Our target was a restriction system protein from Bacillota that contains an Mrr-like N-terminal domain, and the sequence here may be just one domain of it.

Target sequence: MGHKNYYFPEKNVLKEATIEAIKELGGTATTQQINTKVAELLKLSEEILTLEDESGIGTMYEYRMRWIRTELKGKILNPKRGIWVLPEDKE

We began with a 69-residue helical minibinder: NEAVEELVDFFYSLAGMLDDKELKKLDDPDWIKLSKQGLRYRREEGKKEYTKKEIREAIKILNLILASQ

Computed backbone of the complex, before any changes:
Amino acid sequence: MGHKNYYFPEKNVLKEATIEAIKELGGTATTQQINTKVAELLKLSEEILTLEDESGIGTMYEYRMRWIRTELKGKILNPKRGIWVLPEDKE
Amino acid sequence: NEAVEELVDFFYSLAGMLDDKELKKLDDPDWIKLSKQGLRYRREEGKKEYTKKEIREAIKILNLILASQ
Repeated sequence: MGHKNYYFPEKNVLKEATIEAIKELGGTATTQQINTKVAELLKLSEEILTLEDESGIGTMYEYRMRWIRTELKGKILNPKRGIWVLPEDKE
Repeated sequence: NEAVEELVDFFYSLAGMLDDKELKKLDDPDWIKLSKQGLRYRREEGKKEYTKKEIREAIKILNLILASQ
């Protein structure tokens, strides 16, 4: 019981699901759309999705996903507040 | 500085949870208080905590980004 995220998937699973979520949403998505889609893809329970964060700012899920997206720097882009985009790399 | 960039990215992502009214209520002391999530993250990951200088620099950069929108 040494992990606050005992009920959440591993970071790599969350990262892969985040990228897949944005792809399924058409390559551009809001923060809420991503979090909702990832929860659907990974079948996360409503119980864990509603756990309040100790900071008083949002849920534990929102906290966890904020750091997941931060760690994905360069693999996903945040060009506008609340908007996430997969990089375009076509040639 | 990687630590500053990381914290800016985290702050900007956090700002994405707030509407414009809520965001306008936050001043620099509020952002310093909110940086505790960043300190918690570093602690959880076994990383060196952000220094006060890094936190203030991140807030400065965040404010410039938000002002440009």

The site centred on a helical stretch of the target carrying Y63, R66 and W67. Around it lay one loop with D53, E54, S55 and I57, and another with N78, K80 and R81. Every structure and binding outcome you'll meet here was computed, not measured. Each mutant was made from the running best, which at first was the starting design.

## E44I

Let's begin in the binder's third helix, where E44 hydrogen-bonded to the target's Y63. E44I was tried, and predicted binding dropped sharply. The mutant could not be placed on the target with confidence. Isoleucine's side chain cannot hydrogen-bond, so losing that link was a likely cause.

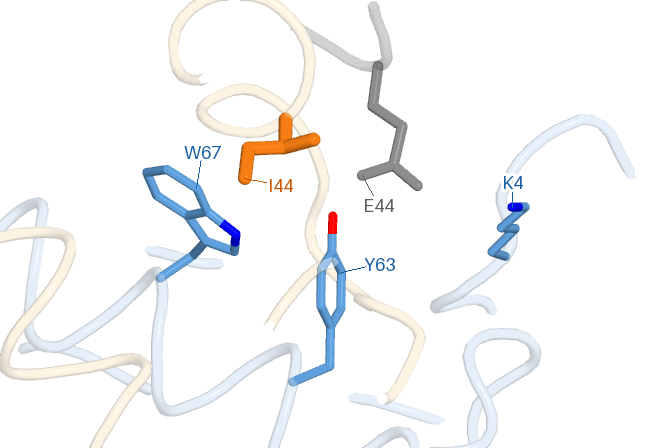
E44I overlaid on the earlier pose, with the old side chain gray, the new one orange, and target residues K4, Y63 and W67 blue. Here and below, any dashes link polar atoms that lie close in one sampled model; the text counts only contacts that most of the models share.

## E6A

In the binder's first helix, E6 rested against the target's W67. The modelled interaction of the E6A mutant lost much of its strength against the running best. No reliable binding position emerged, perhaps because alanine was too short to cover the tryptophan ring.

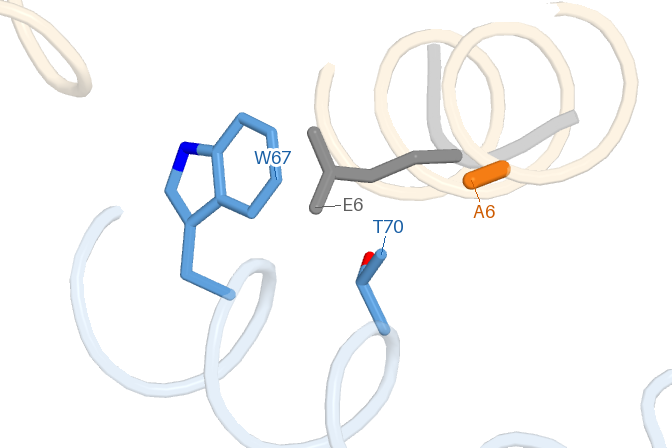
E6A overlaid on the earlier pose, beside target W67 and T70.

## E5Q

Next door, binder E5 only grazed the target's K73. When E5Q was introduced, predicted binding declined steeply. The binder shifted, and Q5 had no steady partner. Binder L14, M17 and L18 picked up target W67, W84 and R66, respectively, while binder E6 lost target W67 and binder D9 lost target K73. The negative charge may have helped align the helix.

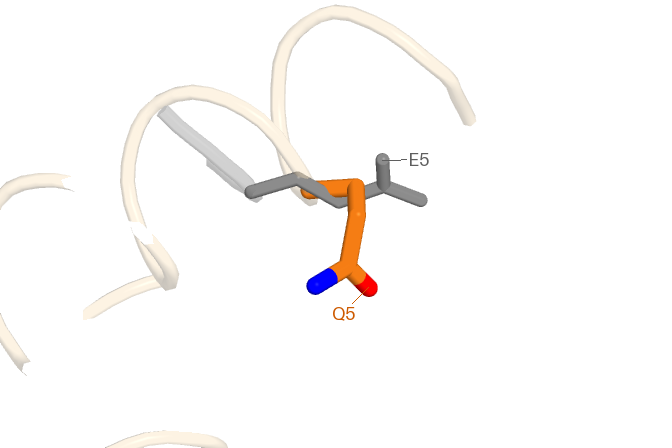
E5Q, with the old binder overlaid on the new pose and no target residue near enough to draw.

## L14Y

Further along that helix, L14 lay against the target's R66. After L14Y, the interface was predicted to be far more stable, and this mutant became the running best. The tyrosine kept R66 and also reached target I57. Binder K33 now leaned on I57 too, and binder Q37 gained a hydrogen bond to its backbone while giving up packing against target S55. The larger ring probably helped by bridging the target's helix and loop.

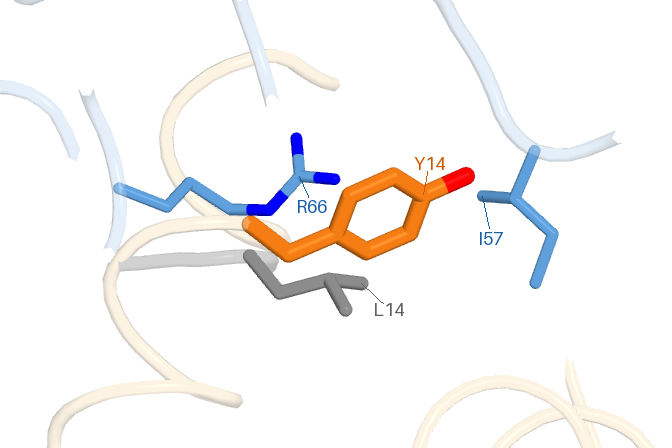
L14Y with target I57 and R66.

## S13D

Binder S13 hydrogen-bonded to the target's R69 and nestled against its W84. S13D, it would seem, left predicted affinity far lower. No convincing pose was found. You might expect aspartate to suit an arginine, but this spot may have been too tight for a larger, charged group.

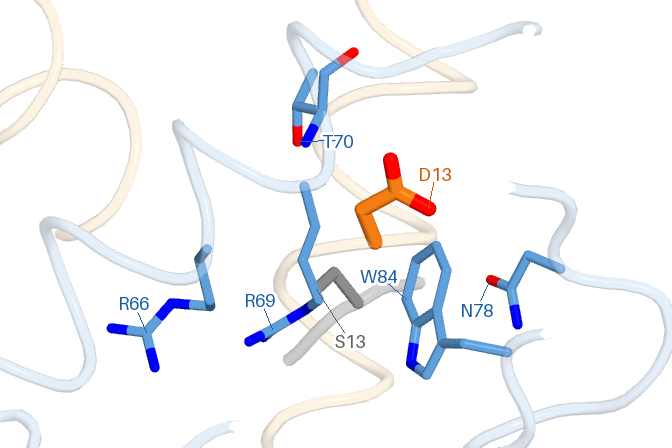
S13D overlaid on the earlier pose, with target residues including R69 and W84.

## D20E

In the binder's second helix, D20 formed a salt bridge with the target's R81. The computed outcome of D20E for target engagement was essentially no difference, so the running best kept D20. Glutamate made the same bridge, suggesting that charge mattered more here than length.

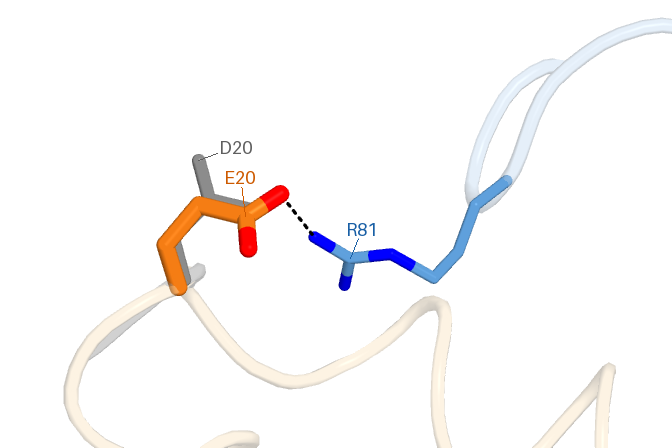
D20E beside target R81.

## Q37D

Back in the third helix, Q37 hydrogen-bonded to the target's D53, S55, R66 and I57 backbone, and lay against its Y63. Q37D was tried, and modelled binding fell heavily. The binder's placement became uncertain. Aspartate is shorter, lacks glutamine's hydrogen-bond donor, and would probably be repelled by D53.

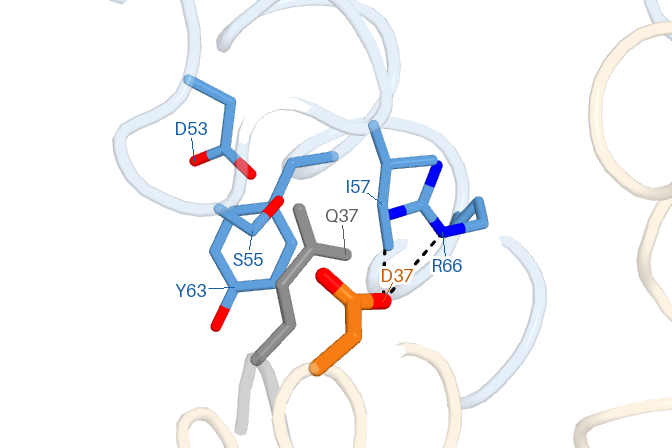
Q37D among target D53, S55, I57, Y63 and R66.

## F10M

The ring of F10, in the binder's first helix, pressed against the target's R66 and W67. The F10M mutant's predicted interaction was far weaker than that of the running best. There was no dependable pose to inspect, but flexible methionine may have been a poor substitute for a flat ring against arginine and tryptophan.

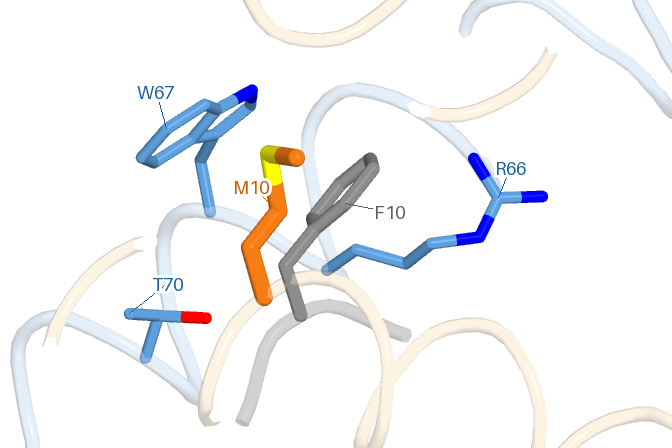
F10M with target R66, W67 and T70.

## R40Y

From the binder's third helix, R40 formed salt bridges with the target's D53 and E54 and lay along its E54 and Y63. When R40Y entered the running best, computed binding declined sharply. The mutant found no clear seat, presumably because neutral tyrosine could not complement the acidic loop.

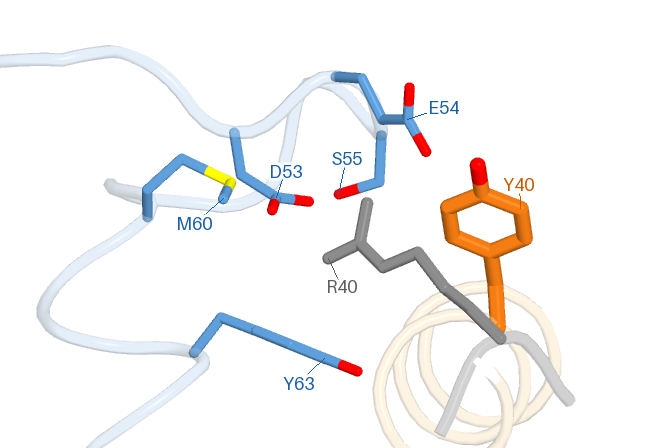
R40Y overlaid on the earlier pose, with target residues including D53, E54 and Y63.

## L34M

On the same binder helix, L34 made a hydrophobic contact with the target's I57. After L34M, the modelled interface looked far less stable. Methionine only brushed I57, and binder D9 lost its packing against target K73. Leucine's compact, branched shape probably fitted better.

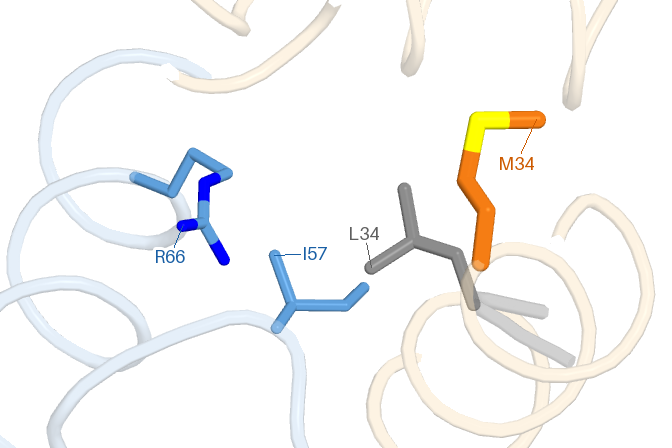
L34M with target I57 and R66.

## R40K

Now back to binder R40, the partner of the target's D53 and E54. It would seem that R40K left expected affinity much lower. The positive charge survived, yet no trustworthy pose did. That suggests the loop needed arginine's reach and its broad, hydrogen-bonding guanidinium group.

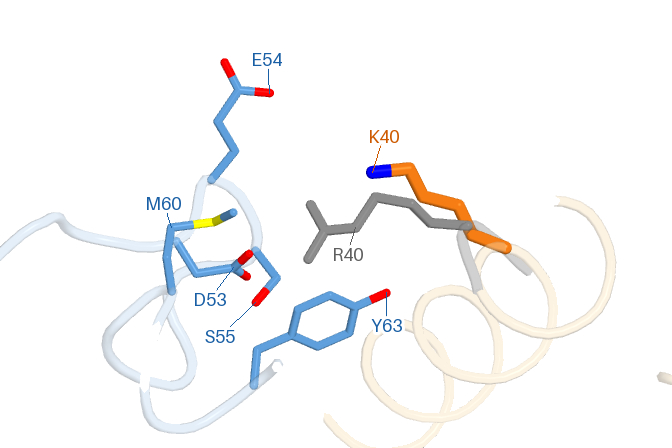
R40K with target D53, E54, S55, M60 and Y63.

## Y41K

Its neighbour on the binder, Y41, lay against the target's W67 and E71, hydrogen-bonded to E71, and made a backbone hydrogen bond to target Y63. The predicted outcome of Y41K for engagement was a large loss. The arrangement of the complex became doubtful. Lysine could in principle pair with E71, but probably could not replace the ring against W67.

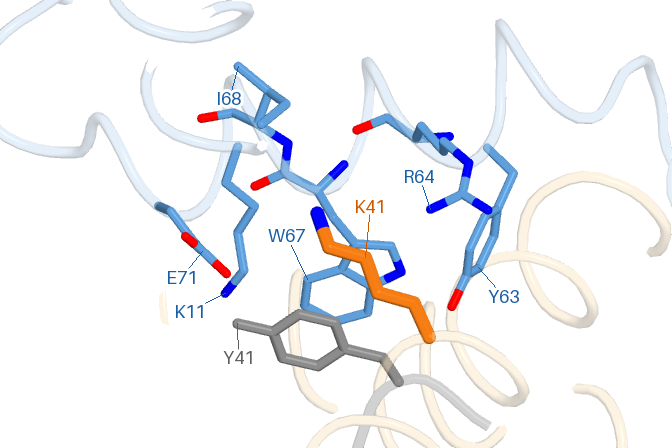
Y41K overlaid on the earlier pose, with target residues including Y63, W67 and E71.

## Q37S

Recall that binder Q37 tied the target's D53, S55 and I57 to its R66. Q37S was tried, and predicted binding dropped a long way. Serine still touched target Y63, but the hydrogen bonds were gone. Although polar, it was apparently too short to reach those partners.

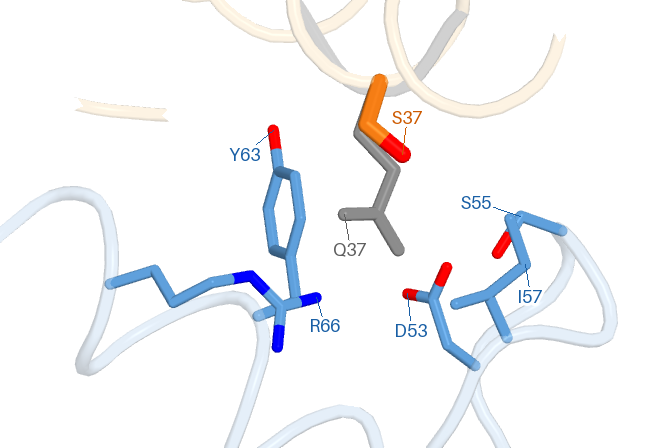
Q37S among target D53, S55, I57, Y63 and R66.

## F10Y

Binder F10, as we saw, sat against the target's R66 and W67. The F10Y mutant's modelled interaction gained strength, and it became the running best, carrying L14Y along. Tyrosine preserved the ring's packing and added a hydrogen bond to R66. That bond was the likely gain, since arginine offers a flat face for a ring as well as donors for a hydroxyl.

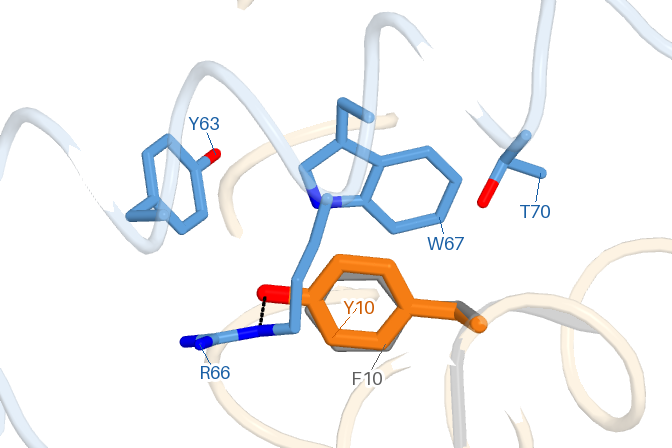
F10Y with target Y63, R66, W67 and T70.

## Q37M

In this new background, binder Q37 still hydrogen-bonded to the target's acidic loop and R66. When Q37M was introduced, predicted binding declined severely. No pose could be assigned with confidence. Methionine has roughly glutamine's length but no amide, so reach alone appeared insufficient.

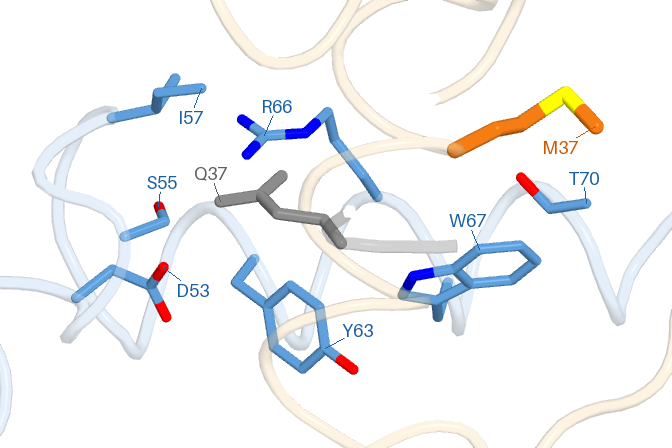
Q37M overlaid on the earlier pose, with target residues including D53, S55, I57 and R66.

## E45K

E45, in the binder's third helix, had mixed company: a salt bridge with the target's K11, and the like charge of target E71 nearby. After E45K, the computed interface appeared far less stable. The binder had no well-defined position. Any attraction to E71 was probably outweighed by breaking the bridge and facing K11 with a positive charge.

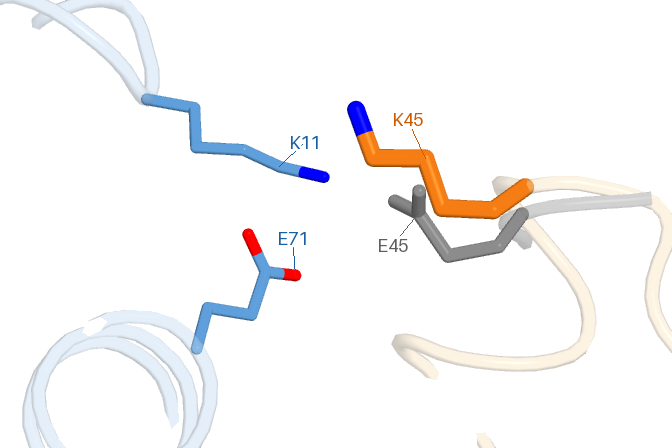
E45K overlaid on the earlier pose, beside target K11 and E71.

## E45I

What about a neutral residue in place of binder E45, near the target's K11 and E71? E45I seemed to leave predicted affinity far lower. Again the placement was unreliable. Isoleucine brought no charge repulsion, which pointed to the missing K11 salt bridge as the shared problem.

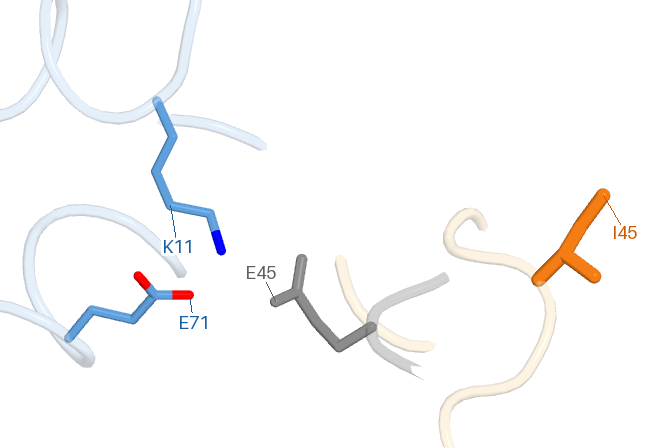
E45I overlaid on the earlier pose, beside target K11 and E71.

## R40N

Binder R40 still paired with the target's D53 and E54 and touched its Y63. For modelled engagement, the outcome of R40N was a heavy loss. Asparagine managed only a hydrogen bond to E54, and binder Y41 lost its packing against target E71. A short, neutral amide apparently could not stand in for arginine's salt bridges.

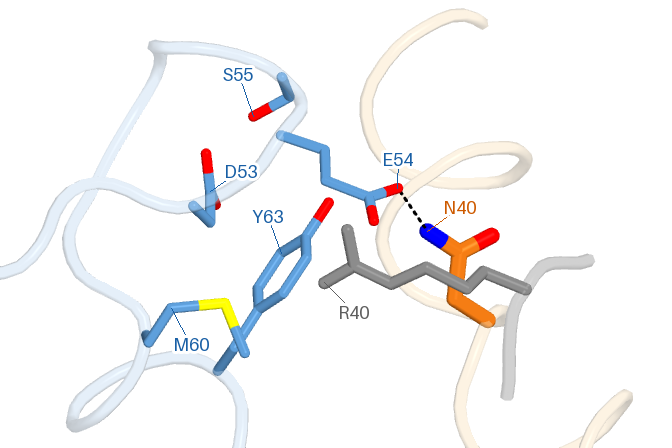
R40N with target D53, E54, S55, M60 and Y63.

## L34F

Binder L34, you'll remember, rested on the target's I57. L34F was tried, and computed binding dropped steeply. The ring hardly met I57. Binder R40 gained a hydrogen bond to target Y63, but binder Q37 lost its bond to the I57 backbone, and binder S13 lost its packing against target W84. As with methionine, the trouble was probably shape.

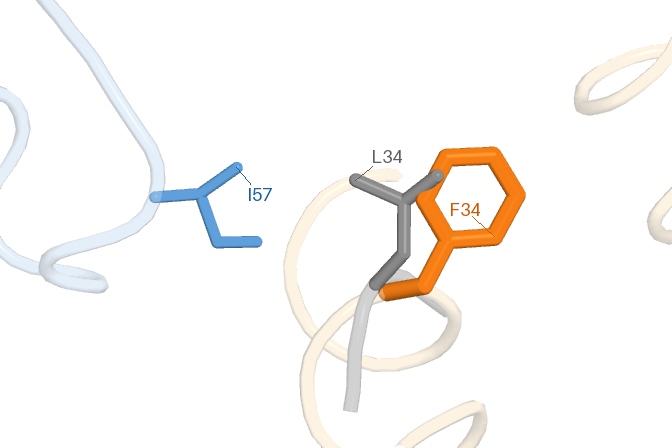
L34F beside target I57.

## What this target wants

The best design overall carried L14Y and F10Y. It was predicted to bind far better than the start, with a confidently modelled interface.

Final sequence: NEAVEELVDYFYSYAGMLDDKELKKLDDPDWIKLSKQGLRYRREEGKKEYTKKEIREAIKILNLILASQ

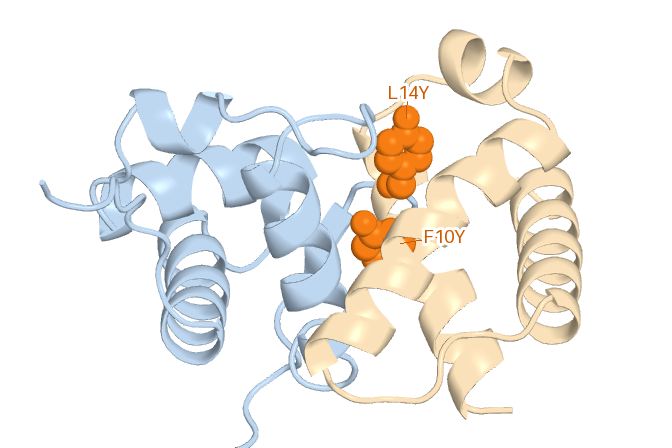
The final complex, with the target pale blue, the binder pale orange, and the side chains from F10Y and L14Y as orange spheres.

So what should you take home? On the binder's first helix, the predictions favored tyrosines around the target's R66: Y10 to hydrogen-bond to it and cover target W67, and Y14 to reach target I57. They also favored keeping the binder's small, polar S13 beside target R69 and W84, its E6 against target W67, and its acidic E5 near target K73. At binder position 20, either acid served target R81. Binder Y12, A15, L18 and L23 also held that arginine, but were never varied.

On the third helix, the predictions favored what was already there. Binder Q37 supplied a long amide and R40 a guanidinium for the target's acidic loop. Binder L34 fitted target I57, the ring of binder Y41 met target W67 and E71, and the binder's acidic E44 and E45 engaged target Y63 and K11, respectively.

The changes to avoid, by these predictions, were shortening those polar side chains, removing their charges or hydrogen-bonding groups, and trading rings for flexible chains. Even lysine for arginine, or methionine for leucine, was costly. The favored changes kept an existing contact and added another within reach.